# Fitting a minibinder to an Exiguobacterium HTH HARE-type domain

The site on this target, an HTH HARE-type domain-containing protein from Exiguobacterium, posed a mixed chemical problem. Aromatic rings and leucines lay close to lysines and arginines, so a binder had to cover greasy surface while leaving the charged groups either solvated or paired.

Target sequence: MRLDLVRKIEFAIRHHGGTATLKEIYDYVEKSFYQLGLDGYKDWKSQVRKHIHMHSSDCDIYRGERDLFYAVEGKGKGIWGLRNKG

Starting minibinder, 92 residues: MSEPRLRLLSAARSAEDEMEEFLQNNPDASLDELIEAADDKFSEIYDQFMEILDSDESDEEIQEARSIVTRFLENLGRILRRFLEERRRRRQ

Backbone model:
């Protein structure tokens, strides 16, 4: 089974007002999306970071996917924002 | 056309009902099946939420739509946790 994380990450950041730390994103994904225990899904936090980077033109692995996220104070700070805020 | 927020609220309530029906029909669903079913419902609701964001709606309308999705996620989690707790007690 594969977690569908991109929409969860988007909504987690929207819930926090358009920008969120990685900790806020992790906590929201784990606690607010069904609360079904992610302990059994090895590397789920790593998958969260991967999907953020793949959907951010600020990042080296970006290949033209939907450009959804930006690094708020530059890469490496662990703070991410939505390009289409709502 | 009807007010987009009312349509979103109605869709969210229908998705909650459909989740209850899924659980009644699948009492032994695996964790993977539960997450997949929940993700399908969230995707449906999020698509309608994104239509509201893509419209020229006020900030207040967008904030209210976001609240509807937040409450939907809370309700979905409560439904799933109750189901799992009841099943766990049955299996003890």

All structures and binding outcomes here were computed, and none was checked by experiment.

In the starting model, the binder's second and third helices lay across the target. Binder F42, L73, L76 and L80 together covered target F11, F33, Y34 and L36, while binder D39 formed a salt bridge with target K8. Each candidate was made from the best design up to that point, called the working design.

## The two ends of the second helix

Predicted binding after D54G was worse than that of the starting design. Binder D54 had only grazed target N84, and glycine made no steady contact. Farther along the helix, binder I35 lost its packing against target Y41. So small a contact at position 54 hardly explained the result, and glycine's tendency to destabilize helices may have mattered more. The starting sequence remained the working design.

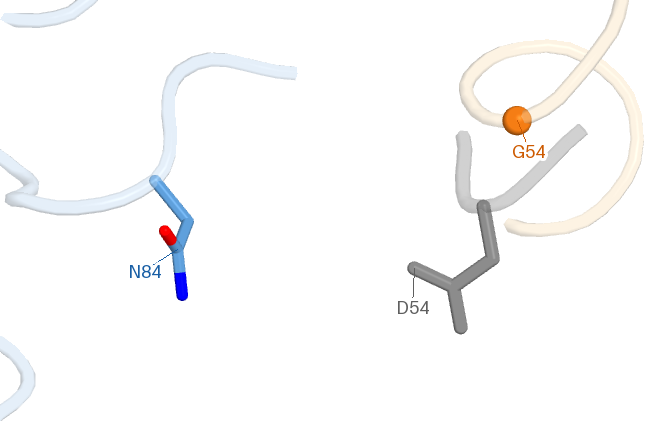
D54G beside target N84, with the old side chain in gray, the new residue in orange and the target in blue. Here and below, any dashes link polar atoms that lie close in one sampled model; some don't hold up in repeat predictions, and the text doesn't count them.

In the L31K+I35R candidate, the binder's predicted hold on the target was stronger. Binder L31 had rested against target L36, which the lysine only brushed. Binder I35 had packed against target M1, L36 and Y41. Arginine kept the latter two contacts and added hydrogen bonds to target Y41 and the backbone of target G37. Binder F42 and L73 also gained packing against target Y34.

Arginine can lay its hydrocarbon stem on a nonpolar surface while its tip donates hydrogen bonds, which plausibly suited this target loop. The substitutions came together, however, so neither could be credited alone. Both were carried forward in the working design.

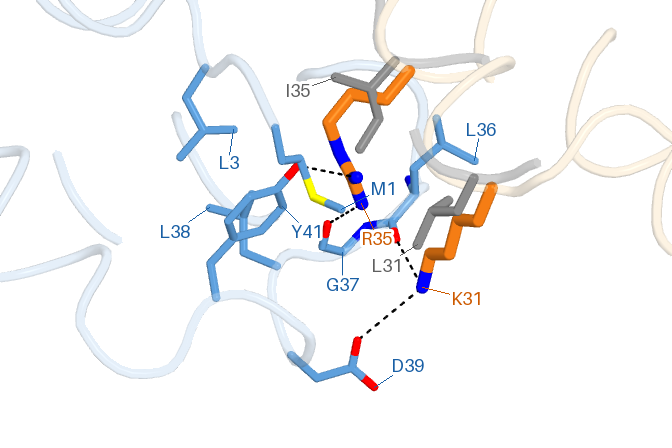
L31K+I35R near target M1, L36, G37 and Y41.

## The third helix and the aromatic patch

With G77N, the binder was predicted to bind less strongly. Binder G77 had sat at the edge of target Y34 and Q35. Asparagine made a hydrogen bond to the backbone of target S32, but binder R35 lost its contacts with target L36 and Y41. Adding a side chain where the helix passed close to the target may have disturbed the fit by more than the new bond repaid. Glycine was retained.

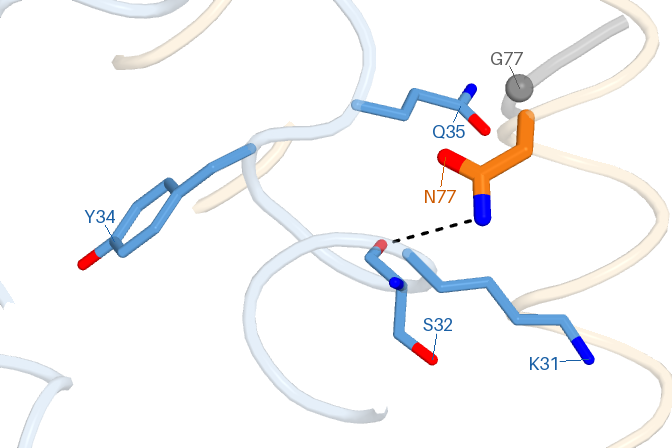
G77N beside target K31, S32, Y34 and Q35.

Under L73Y, the modelled interaction was strongly disfavoured. Binder L73 had nestled among target F11, F33 and Y34. Tyrosine kept Y34 but exchanged the other two for target Y28 and S32. Binder F42 traded target Y34 for F11, and binder R35 lost its hydrogen bond to target Y41. A long, flat ring probably could not occupy the space that suited a branched leucine, and the candidate was dropped.

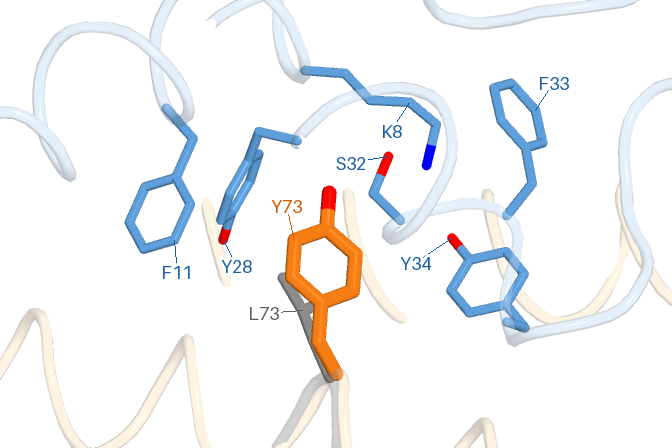
L73Y among target F11, Y28, S32, F33 and Y34.

The outcome of T70L was a large loss of predicted binding. Binder T70 had made only glancing contact with target F11, H15 and Y28, whereas leucine packed against F11 and H15. Extra hydrophobic contact with rings would ordinarily look attractive, so the contacts did not explain this loss. The working design kept threonine.

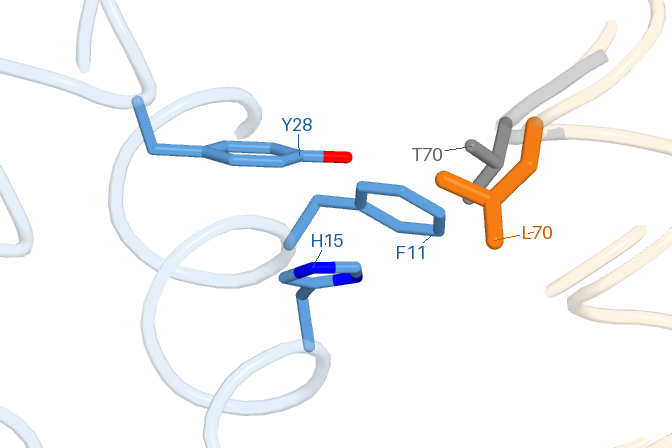
T70L facing target F11, H15 and Y28.

For V69A, predicted affinity went down. Binder V69 had leaned on target F11, while alanine merely skimmed target H15, and the binder shifted on the target. Binder D32 gained a salt bridge with target R2. Binder R35 left target G37 and Y41 for F33, ending up near the like charge of target R2. Valine's two methyl groups may have helped seat the helix, and valine stayed.

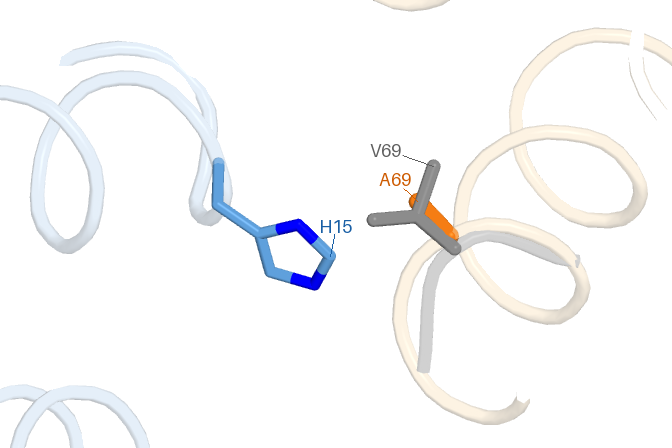
V69A near target H15, with the old binder laid onto the new pose.

Computed binding after F42M+R66K was far worse than that of the working design. On the second helix, binder F42 had contacted target R7, K8, F33 and Y34. In a shifted pose, methionine met target L3, F11 and Y28 instead. On the third helix, binder R66 had lain against target F11 and R14, whereas lysine packed against target H15 and hydrogen-bonded to its backbone.

Binder R35 lost target L36 and Y41, although new contacts appeared elsewhere, including binder F49 with target H15. Replacing a rigid central ring with a flexible chain was a plausible cause, but its effect could not be separated from that of R66K. Neither was kept.

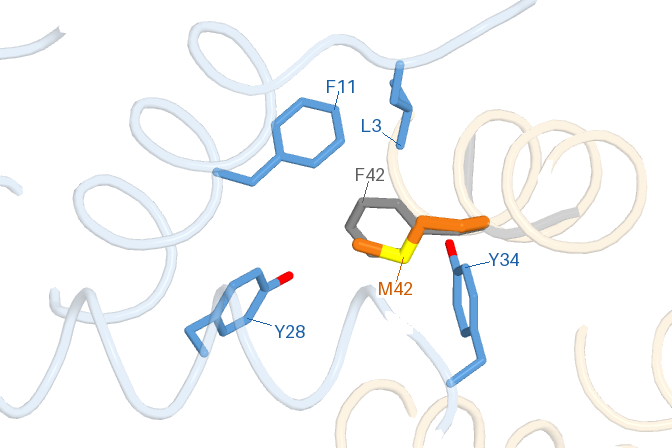
F42M with target L3, F11, Y28 and Y34, with the old binder laid onto the new pose.

In the L73A candidate, the modelled hold on the target was much weaker. Of leucine's partners, target F11, F33 and Y34, alanine reached only F33. Target Y34 gained packing from binder D39 but lost both binder F42 and its hydrogen bond with the backbone of binder A38. Alanine probably left the patch underfilled. Taken with L73Y, this suggested a need for a particular size and shape, and leucine remained.

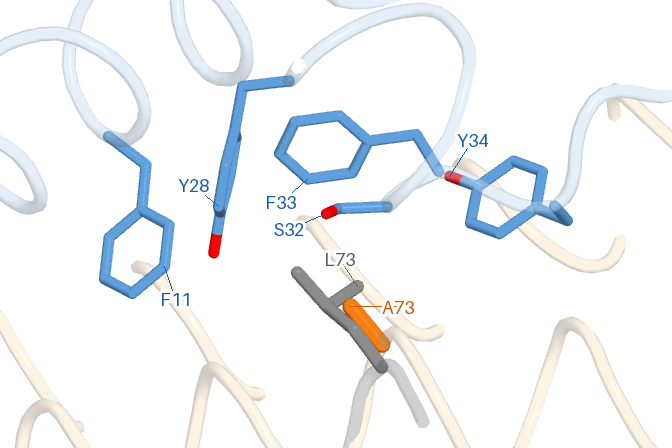
L73A among target F11, Y28, S32, F33 and Y34.

## Where the basic residues meet the rings

With S43Y+L76A, the binder was expected to bind far less strongly. Binder S43 had hydrogen-bonded to target R7, and binder L76 had packed against target Y34. The candidate could not be placed reliably on the target, so its new contacts were unknown. Tyrosine might have crowded the arginine, or alanine might have withdrawn support from the target's ring. The pair was discarded without showing which mattered.

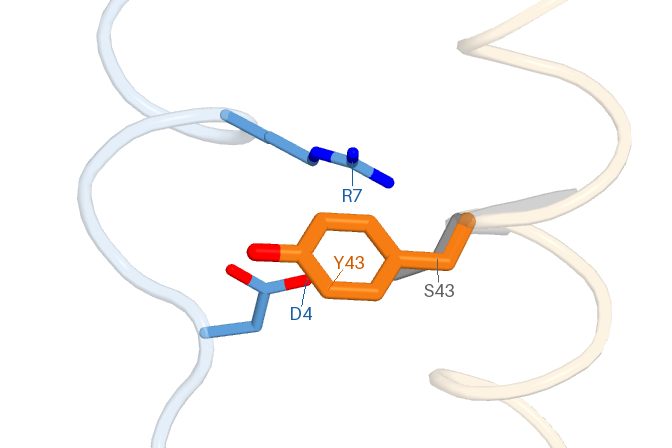
S43Y near target D4 and R7, with the candidate laid onto the earlier design's pose.

Under D39R, interaction with the target was predicted to be heavily disfavoured. Binder D39 had both paired with target K8 and hydrogen-bonded to target Y34. No trustworthy pose emerged with arginine. The likely explanation was that a long, positive side chain could not reproduce the short acid's arrangement and would repel the lysine as well. Aspartate stayed.

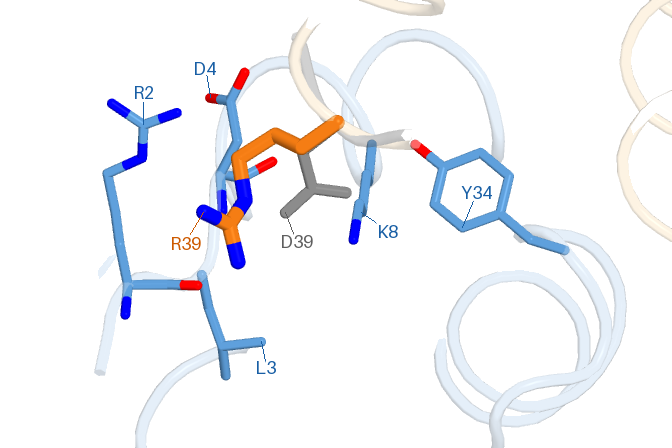
D39R near target R2, K8 and Y34, with the candidate laid onto the earlier design's pose.

The outcome of R35Y+S43H was a loss of predicted binding. Binder R35 had engaged target L36, G37 and Y41. As the pose shifted, tyrosine spread over target M1, K8, F33, Y34 and L36 and hydrogen-bonded to K8. Histidine preserved serine's hydrogen bond to target R7 and added packing against target R7 and F11.

Meanwhile, binder F42 moved off target R7 and K8 and picked up F11, and the backbone of binder A38 lost its bond to target Y34. The richer local contacts seemed to come at their neighbours' expense, though neither substitution could be singled out. The working design was unchanged.

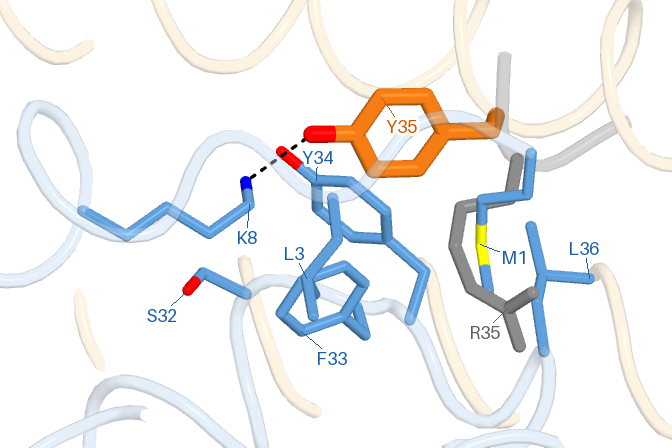
R35Y among target M1, K8, F33, Y34 and L36.

For D39E, predicted affinity fell sharply. Glutamate formed a salt bridge with target R2 in place of aspartate's links to target K8 and Y34. Binder A38 also lost its backbone bond to target Y34, and binder F42 came away from target F33. The charge was the same and the side chain only one methylene longer. Together with D39R, this suggested that the position needed a carboxylate at just the right reach, so aspartate was again retained.

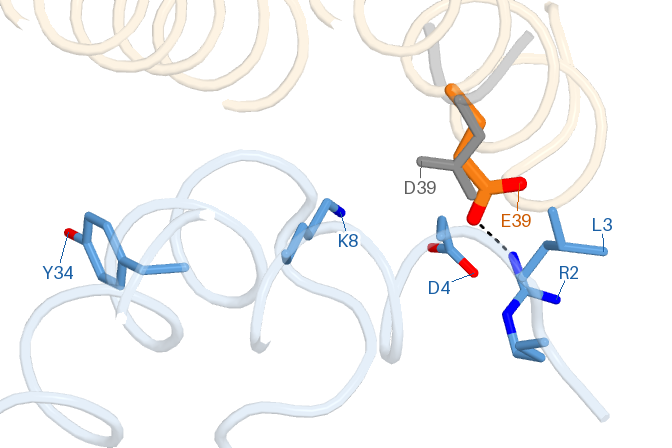
D39E with target R2, L3, D4, K8 and Y34.

## Around the target's Y34 loop

Modelled binding after R35Y+L73F was far worse than that of the working design. Tyrosine at binder position 35 lay against target M1 and Y34, replacing arginine's contacts with target L36, G37 and Y41. Phenylalanine at binder position 73 left target F11 and F33 for Y28 and S32 while keeping Y34, as tyrosine had done there. Binder F42 lost target F33 and Y34. Either new ring could have upset the packing, and both were rejected.

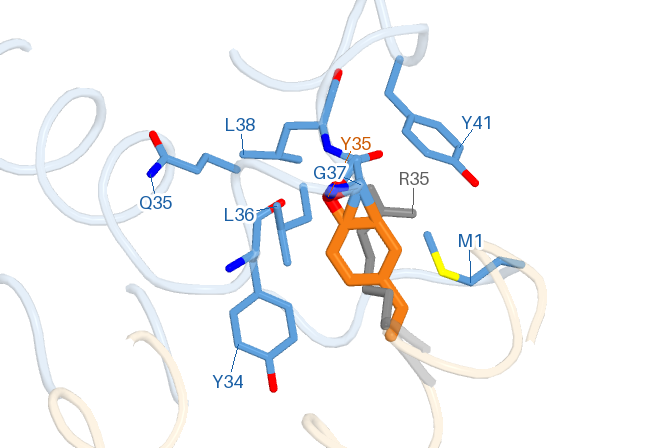
R35Y beside target M1, Y34, L36, G37 and Y41.

In the K31D+L73F candidate, the predicted hold was much weaker. Binder position 31 only brushed target L36, whether it held lysine or aspartate. Binder F73 met target Y28 and S32 and none of leucine's former partners. Binder L34 and L84 gained target L36, but target Y34 lost hydrogen bonds from binder A38 and D39 and packing from binder F42. Those changes cast suspicion on the ring, although the charge reversal could also have contributed. Neither substitution went forward.

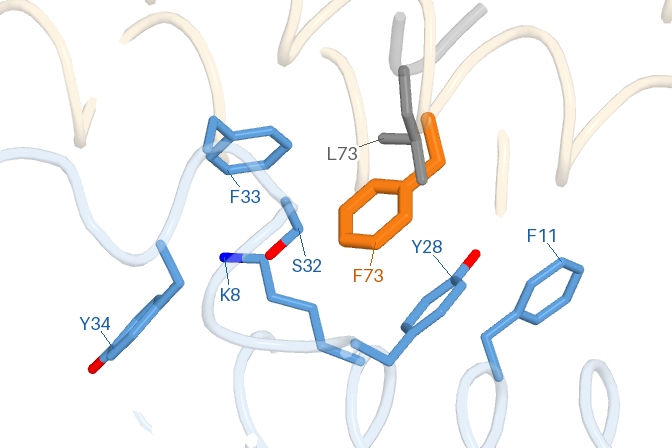
L73F among target F11, Y28, S32, F33 and Y34.

With A38F, the binder was predicted to bind much less strongly. Binder A38 had sat snugly against target Y34, with a backbone hydrogen bond to it. Phenylalanine contacted target S32 and F33 instead, and the pose moved. Binder D32 paired with target R2, while binder R35 approached that same positive charge and lost target G37 and Y41. Alanine's small size had probably left room for the target's tyrosine, and it was kept.

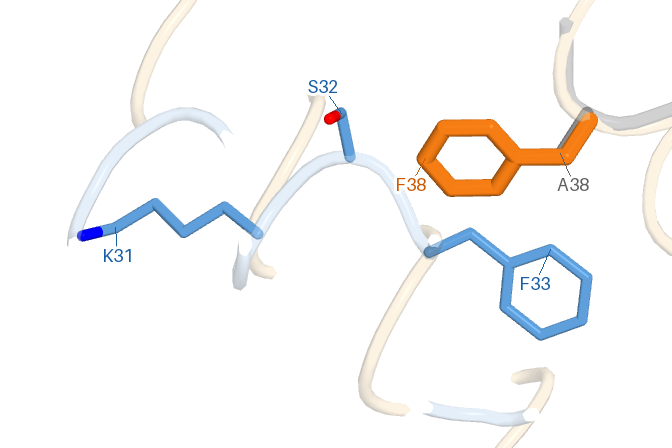
A38F beside target K31, S32 and F33, with the old binder laid onto the new pose.

## The target's helical face and the rim

Under Y46F, the modelled interaction was favoured. On the second helix, binder Y46 had packed against target R7, E10 and F11 and hydrogen-bonded to E10. Without the hydroxyl, the ring settled against target F11, R14 and H15 in a shifted pose, and binder L34 gained target L36.

Binder R35 gave up target L36 and its hydrogen bonds to target G37 and Y41, and lay against target R2 despite their like charges. Those bonds were evidently dispensable in this pose. Removing the hydroxyl may have freed the ring from a polar tether and allowed better packing overall. Y46F joined the working design.

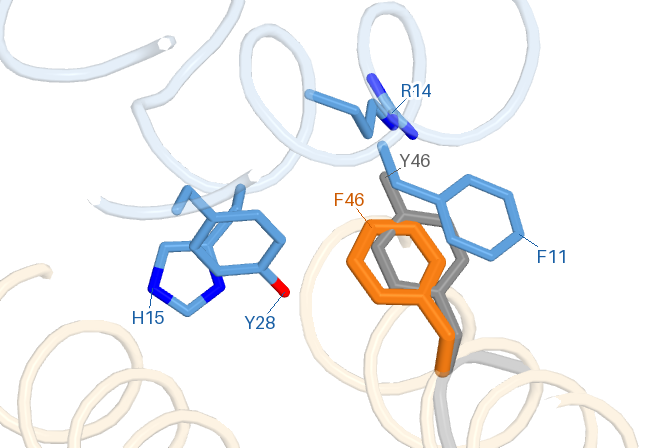
Y46F with target F11, R14, H15 and Y28, with the old binder laid onto the new pose.

The outcome of R78Q was no real change in predicted binding. At this third-helix position, arginine and glutamine both only grazed target Q35. The positive charge apparently contributed little at the rim, and the working design kept arginine.

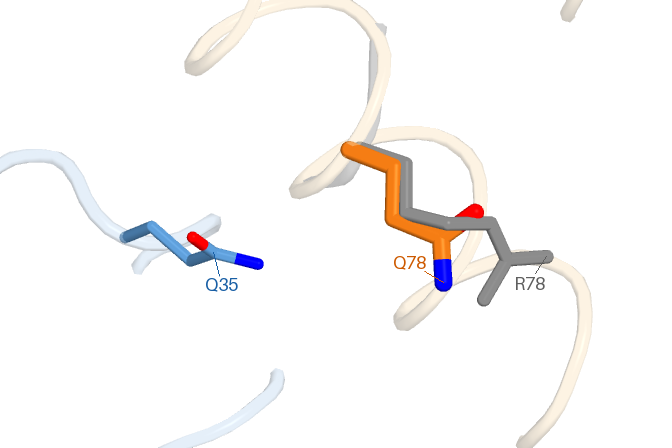
R78Q beside target Q35.

For L73F alone, predicted affinity dropped steeply. In the working design's new pose, binder L73 contacted target Y28, K31, S32 and Y34, and phenylalanine kept all but Y34. Packing was also lost between binder L34 and target L36, binder D39 and target Y34, and binder F42 and target S32. This candidate isolated the substitution and suggested that a ring fitted poorly here even without a hydroxyl. Leucine stayed.

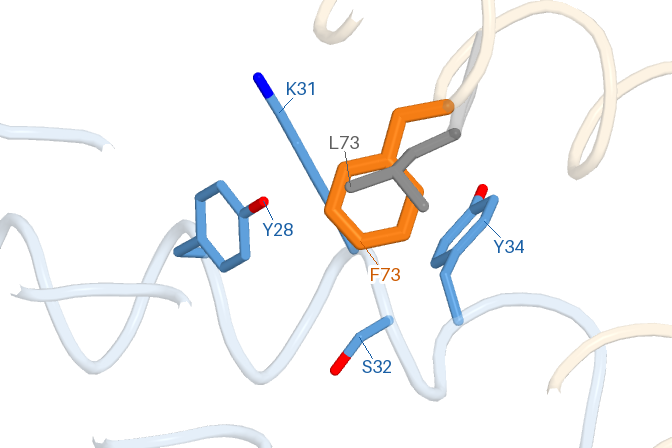
L73F among target Y28, K31, S32 and Y34.

Predicted binding after D40E was on par with that of the working design. Either acid at this second-helix position made only a passing contact with target M1. The extra methylene that had been so costly at neighbouring binder position 39 probably had no close pairing to disrupt here. The substitution was not adopted.

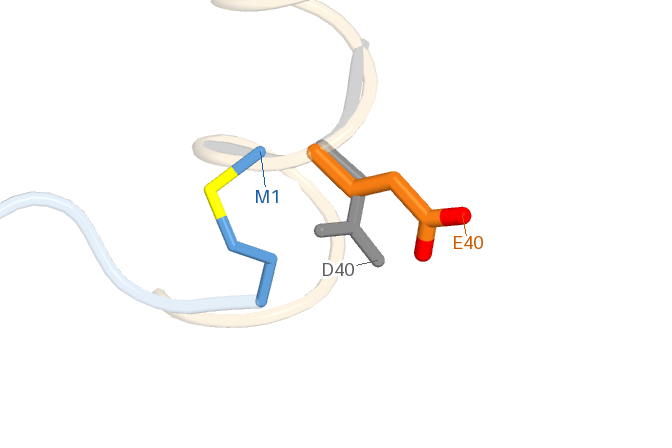
D40E beside target M1.

## The interface as a whole

The best design carried L31K+I35R+Y46F, and its predicted binding was far better than that of the starting design.

Final sequence: MSEPRLRLLSAARSAEDEMEEFLQNNPDASKDELREAADDKFSEIFDQFMEILDSDESDEEIQEARSIVTRFLENLGRILRRFLEERRRRRQ

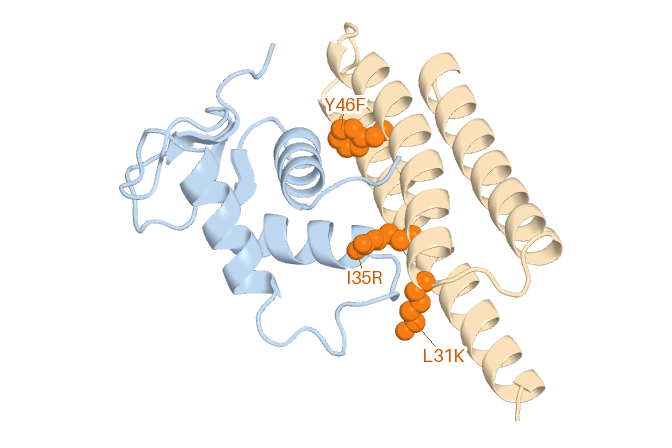
The final complex, with the target in pale blue, the binder in pale orange and the side chains changed by L31K+I35R+Y46F as orange spheres.

The predictions favoured a closely fitted surround for target Y34. On the binder, that meant a small alanine at 38, leucine at 73 and aspartate at 39, which linked target K8, Y34 and the backbone of L3. Binder F42, L76 and L80 completed this packing, although none was varied alone. Against target F11, R14 and H15, phenylalanine was preferred to tyrosine at binder position 46. The third helix did better with its original V69, T70 and G77 than with the replacements tried. Lysine at binder position 31 and arginine at 35 helped as a pair, while rim positions 40 and 78 tolerated the polar exchanges tested.

The predictions argued against a ring at binder position 38 or 73, alanine at 69 or 73, a longer or positive side chain at 39, and glycine at 54. Several candidates gained contacts at the substituted residue and still lost predicted binding, so the models favoured side chains that fitted without disturbing their neighbours around the target's aromatic patch.